The target is an ESAT-6-like protein from Erysipelotrichaceae, or possibly one domain of it, and the binder is a nanobody. All structures and binding outcomes here are computed predictions, not laboratory measurements.

Target sequence: MRSIAVEPEQLEASAARIEEHNQDYSRAYAQLFDAVDTMKAGWQGKDNTAFSTQISKFQTDFREMSVLCSQYAEFLRNSAKSYRQMQEDLASQAANLAQ

Starting nanobody: QVQLVESGGGLVQAGGSLTLSCVASGRTDSLYIMGWFRQAPGKEREFVAAIYLGVDYTNYADSVKGRFTISRDDAKNTVYLQMNSLKPEETAVYYCAAKKDFLGRKRAESYDYWGQGTQVTVSS

The predicted pose of the binder on its target:
């Protein structure tokens, strides 16, 4: 019976997929603000100022999510490196015990 | 505060190419958009291109679309403008600009920070 273990390549592939989705997410919110900017051109009066204040709060939240996604992808890449090191250490210990 | 330093301007023949660079320093984590504007003698400053920071989303003036490319290196806080197939009427001072929100990307008045400008001269 073969053991089932997490492959470092699968962690790296997941990190790459997360980065790709993060790029798509970021493009989508940039497009959203582009559309808002176009729509805002037809607004008049002080609603413009109140809207601009609220938009600034939302834009921060969208960027923070993108940063978190990038940090998670980096965590997965670092975990893959740690897992490879553990596999190498266990292989060394097994060789020593076979003596 | 944010400081913007342009480089790469100069003299080039019509049909030639030139790459401008803009390095941002200071509190650059507050920036959402960086862009390029240009001002020919006797004319108003006009929008050329903009890029959303942290995103592959760009805008171009119609007059430069297909010939100019804006790009970024987030690790270096640097934005580039690759200008191909340059025309004599594109002779101007080119300014790097940056803003702290996503709105008004094509309006010079909405930009919070400006560089000193770099001269681009396109000879016939």

The site spans two helical stretches of the target, Ser26 to Lys40 and Ser52 to Arg63. At the start, the nanobody's CDR1 loop sits by target Arg63, CDR2 runs along target Ser26 to Asp34, and CDR3 reaches target Phe33, Asp37 and Gln59. Residues are numbered sequentially, without an antibody numbering scheme. Each design is made from the best one so far, called the reference, and compared with it.

The first design changes CDR2 asparagine 59 to proline, and predicted binding stays about the same. The asparagine only grazes target Asp34 and the proline makes no lasting contact, so little seems to be at stake. The starting nanobody remains the reference.

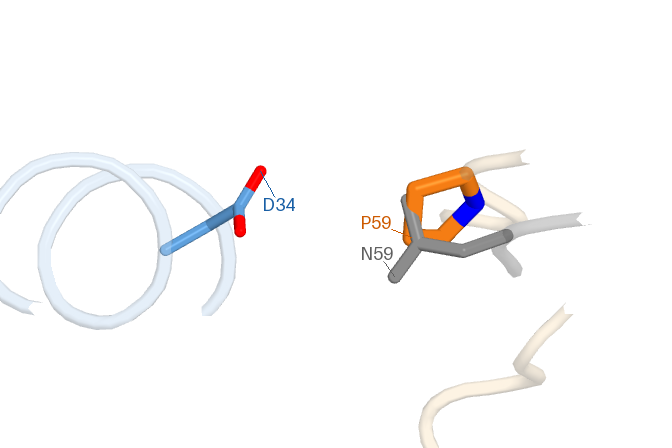
Asparagine 59 to proline near target Asp34, with the old side chain in gray, the new one in orange and the target in blue. The close-ups each come from a single predicted structure, whose polar contacts are dashed; the text goes by what most predictions agree on, which may be fewer bonds.

Changing tyrosine 57 to methionine and leucine 103 to serine gives a design predicted to bind more weakly. In the reference, CDR2 Tyr57 lies against target Ala30, Gln31 and Asp34 and hydrogen-bonds to that aspartate, while CDR3 Leu103 rests on target Asp37. The variant cannot be placed reliably on the target, and lost packing at either position could be responsible.

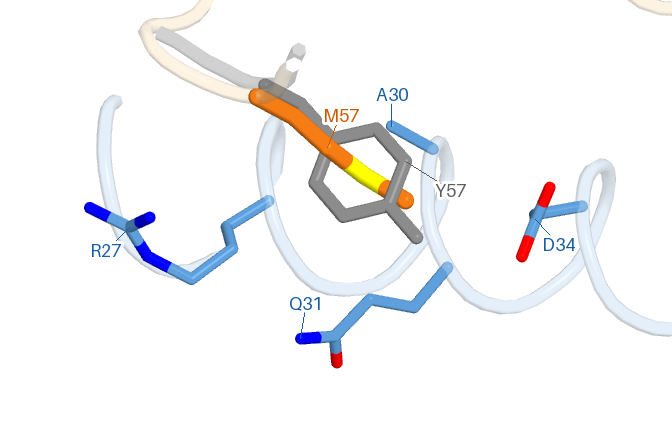
Tyrosine 57 to methionine, with target Arg27, Ala30, Gln31 and Asp34.

With leucine 31 to glutamine in CDR1 and lysine 100 to tyrosine in CDR3, predicted binding is essentially unchanged. Binder residue 31 keeps its backbone hydrogen bond to target Arg63. The faint contact between Lys100 and target Gln59 disappears, and binder Phe102 gains contact with target Arg63. Neither substitution is kept.

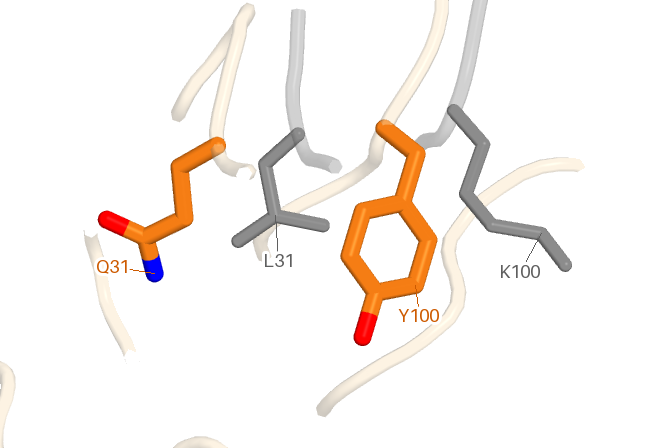
Leucine 31 to glutamine and lysine 100 to tyrosine, with no target residue close enough to draw.

Pairing tyrosine 32 to histidine with leucine 103 to serine weakens predicted binding. CDR1 Tyr32 leans on target Gln59 and Arg63 and hydrogen-bonds to Thr60, a span the shorter histidine may not cover. Serine also removes most of Leu103's nonpolar surface, but no dependable model emerges to separate the effects.

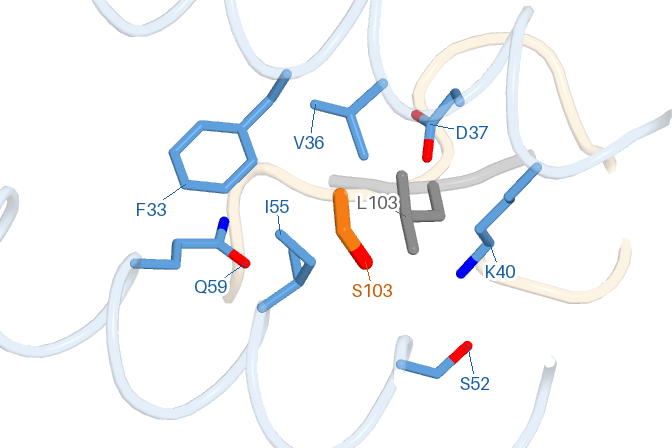
Leucine 103 to serine, with target residues including Phe33, Val36 and Asp37.

A design combining tyrosine 32 to arginine with leucine 103 to tyrosine is predicted to bind more weakly. Arginine would bring a positive charge beside target Arg63, and tyrosine may be too bulky where leucine meets target Asp37. Both ideas are inferences, since the variant's placement is uncertain.

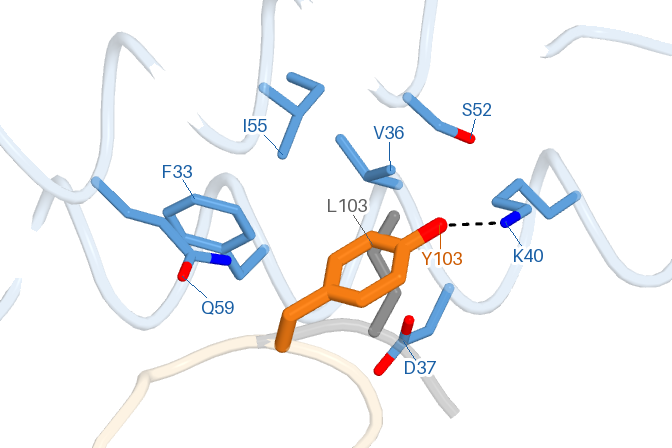
Leucine 103 to tyrosine, with target residues including Phe33, Asp37 and Lys40.

Switching CDR3 phenylalanine 102 to isoleucine yields a nanobody predicted to bind more tightly, and it becomes the reference. Both side chains nestle against target Tyr29, Phe33 and Gln59, and the backbone hydrogen bond to Gln59 persists. These unchanged contacts do not explain the gain, though a smaller, branched side chain may fit better beside the target's aromatic rings.

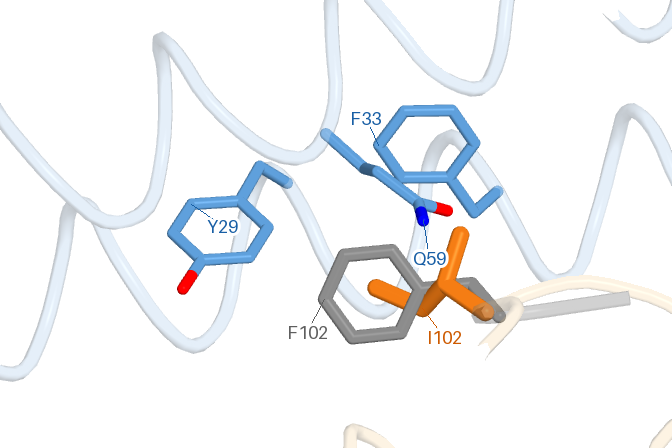
Phenylalanine 102 to isoleucine, with target Tyr29, Phe33 and Gln59.

Tyrosine 52 to histidine and tyrosine 57 to tryptophan, both in CDR2, together make predicted binding far weaker. Both tyrosines touch target Ala30 in the reference, whereas the variant has no convincing position on the target. Tryptophan lacks the tyrosine hydroxyl and may crowd the helix, and histidine offers a smaller, more polar ring. Either could contribute.

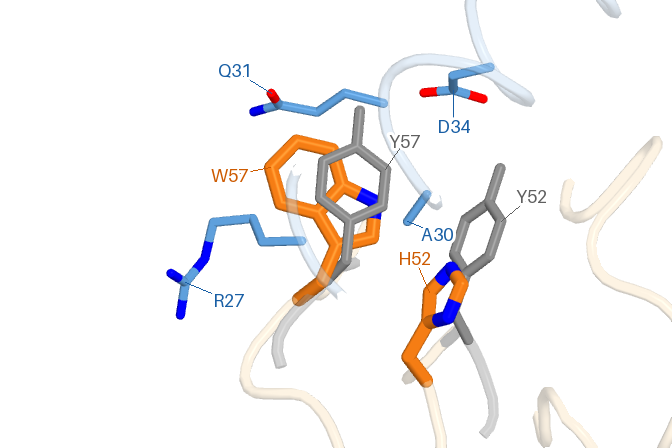
Tyrosine 52 to histidine and tyrosine 57 to tryptophan, with target Arg27, Ala30, Gln31 and Asp34.

Changing leucine 31 to tryptophan makes little difference to predicted binding. The backbone hydrogen bond to target Arg63 survives the larger side chain, although binder Lys100 loses the backbone bond it makes to target Gln59 in the current reference. Leucine stays.

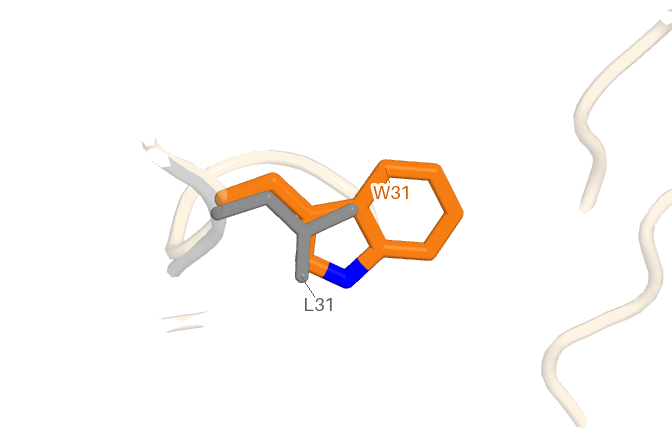
Leucine 31 to tryptophan, with no target residue near enough to show.

With tyrosine 52 to phenylalanine and leucine 103 to glycine, the nanobody is predicted to bind more weakly, and its placement is unreliable. Phenylalanine retains the ring that meets target Ala30. Glycine deletes a side chain that now covers target Phe33, Val36 and Asp37, making it the likelier cause, though this design does not isolate it.

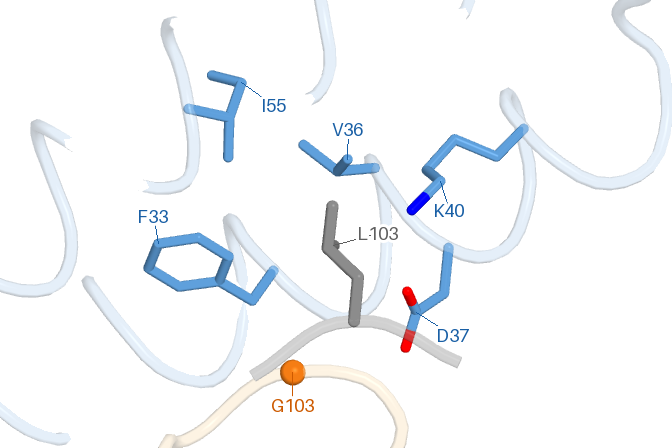
Leucine 103 to glycine, with target Phe33, Val36, Asp37, Lys40 and Ile55.

The single substitution of leucine 31 to lysine gives a design predicted to bind far more weakly, with no trustworthy model of the complex. Leucine, glutamine and tryptophan all support the backbone bond to target Arg63, so size or polarity alone is a poor explanation. Lysine's positive charge may instead repel that arginine.

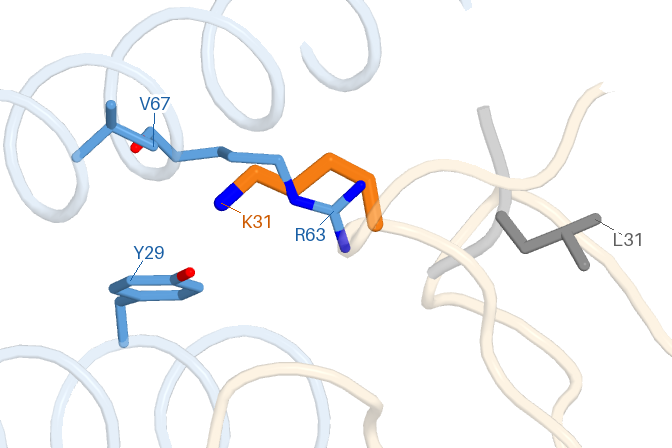
Leucine 31 to lysine, laid onto the reference's pose, with target Tyr29, Arg63 and Val67.

Predicted binding is far weaker when tyrosine 57 to tryptophan is combined with aspartate 101 to leucine. CDR3 Asp101 only brushes target Gln59 in the reference, while Tyr57 has a substantial footing around target Asp34. The variant's contacts cannot be read with confidence. Both designs containing Trp57 fare badly, which casts suspicion on it, but each carries another substitution.

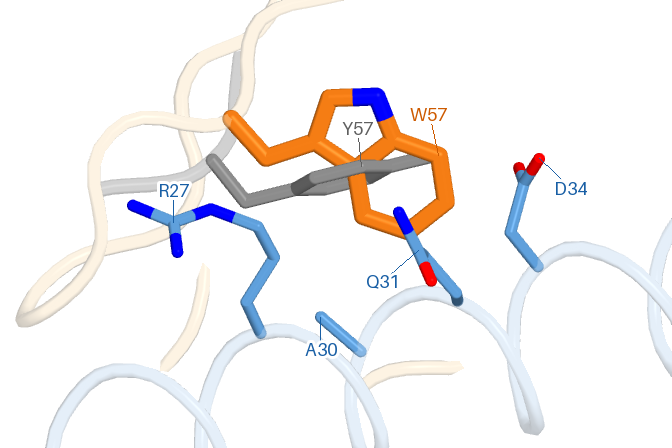
Tyrosine 57 to tryptophan, with target Arg27, Ala30, Gln31 and Asp34.

Taking CDR2 leucine 53 to glutamine leaves predicted binding about level, and the reference stands. Either residue makes only glancing contact with target Arg63, which may be why the added polarity matters little.

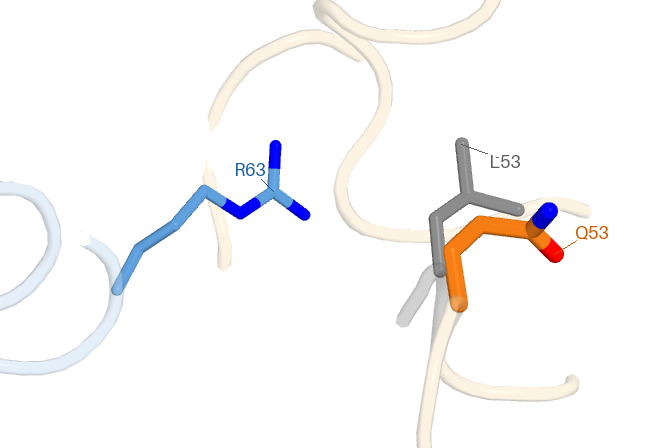
Leucine 53 to glutamine, with target Arg63.

Changing leucine 103 to glutamate, on its own, produces a design predicted to bind more weakly. No reliable complex emerges, but glutamate would put a charge against nonpolar target Phe33 and Val36, next to the similarly negative Asp37. A preference for a medium-sized hydrophobic side chain would fit this result and the serine, tyrosine and glycine designs.

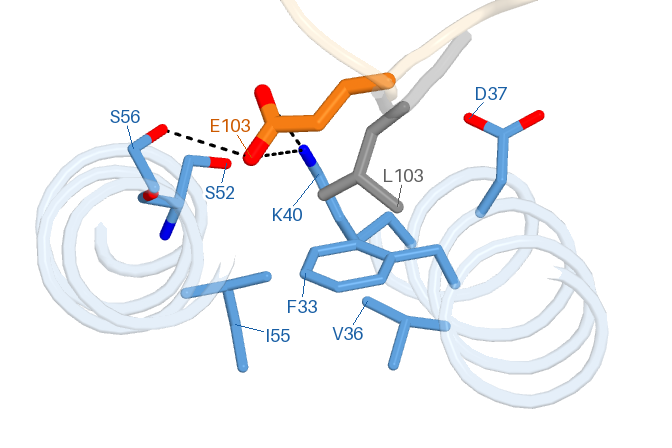
Leucine 103 to glutamate, with target residues including Phe33, Val36, Asp37 and Lys40.

After changing CDR2 valine 55 to threonine, the nanobody is predicted to bind more tightly. Valine touches target Ser26 and Arg27, whereas threonine settles against Ser26, Tyr29 and Ala30. Binder Leu53 also gains a backbone hydrogen bond to target Arg63. A similarly sized but more polar side chain may seat the loop better on this partly polar patch. Thr55 joins Ile102 in the reference.

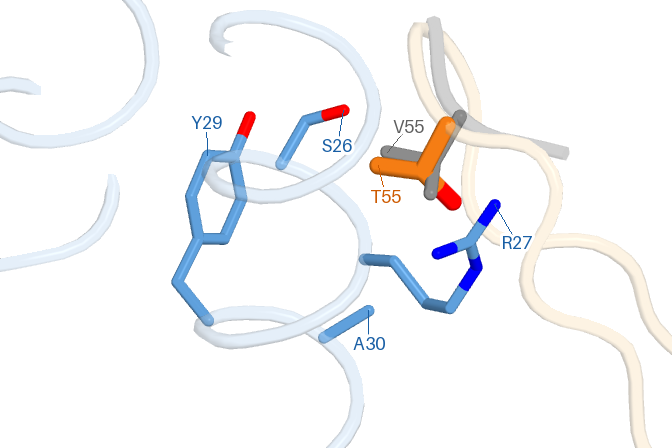
Valine 55 to threonine, with target Ser26, Arg27, Tyr29 and Ala30.

Glycine 104 to aspartate and arginine 105 to alanine, both in CDR3, together tighten predicted binding, and both are kept. Asp104 preserves the backbone hydrogen bond to target Asp37 and adds a salt bridge to target Lys40, at the price of a like charge near Asp37. Ala105 gives up arginine's salt bridges to target Asp34 and Asp37 and scarcely reaches the surface. Elsewhere, binder Asp56 gains packing against target Arg27, and binder Arg107 no longer sits near the like charge of target Lys40. The better charge pairing around Lys40 may outweigh the losses, but neither substitution can be credited alone.

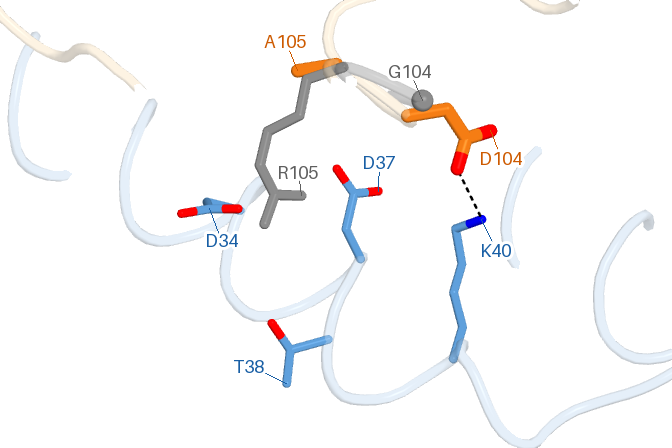
Glycine 104 to aspartate and arginine 105 to alanine, with target Asp34, Asp37, Thr38 and Lys40.

Changing CDR1 aspartate 29 to asparagine has no clear effect on predicted binding, so aspartate remains. Both residues hydrogen-bond to target Arg63 through the backbone, which apparently does not require a negative side chain.

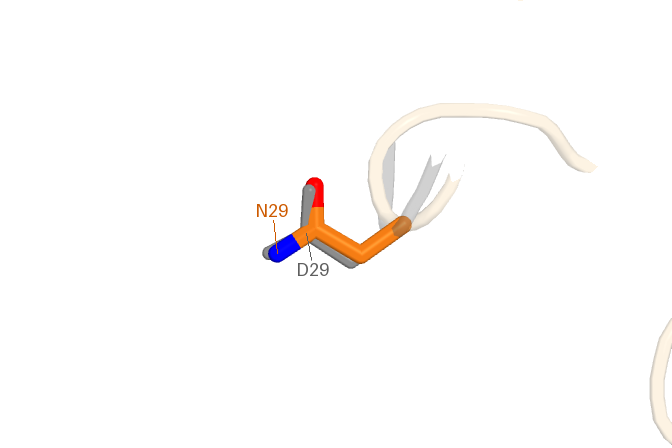
Aspartate 29 to asparagine, with no target residue close enough to draw.

The best design overall carries valine 55 to threonine, phenylalanine 102 to isoleucine, glycine 104 to aspartate and arginine 105 to alanine. It is predicted to bind far more tightly than the starting nanobody, with moderate confidence in the modelled interface.

Final nanobody: QVQLVESGGGLVQAGGSLTLSCVASGRTDSLYIMGWFRQAPGKEREFVAAIYLGTDYTNYADSVKGRFTISRDDAKNTVYLQMNSLKPEETAVYYCAAKKDILDAKRAESYDYWGQGTQVTVSS

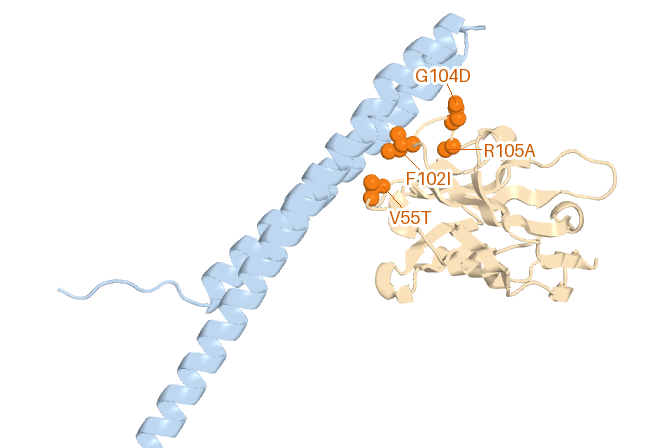
The final complex, with the target in pale blue, the binder in pale orange and side chains that differ from the start as orange spheres.

For this target, the predictions favor aliphatic side chains in CDR3: isoleucine at binder position 102 against target Tyr29, Phe33 and Gln59, and leucine at 103 against target Phe33 and Val36. Beside them, they favor an aspartate at 104 facing target Lys40, together with alanine at 105.

In CDR2, they favor a small, polar threonine at 55 and keeping Tyr52 and Tyr57 over target Ala30, with Tyr57 also bonding to target Asp34 and Asp56 forming a salt bridge with target Arg27. Target Arg63 is held by the backbones of binder residues 29, 31 and 53, with Tyr32 packed alongside. Those backbone positions tolerate some side-chain variety.

The clearest things to avoid are charges that match a nearby target charge with no evident compensation, namely lysine at binder position 31 and glutamate at 103. The predictions also discourage shrinking or enlarging Leu103 and replacing the binder's tyrosines at 32, 52 and 57, though that evidence comes only from paired substitutions.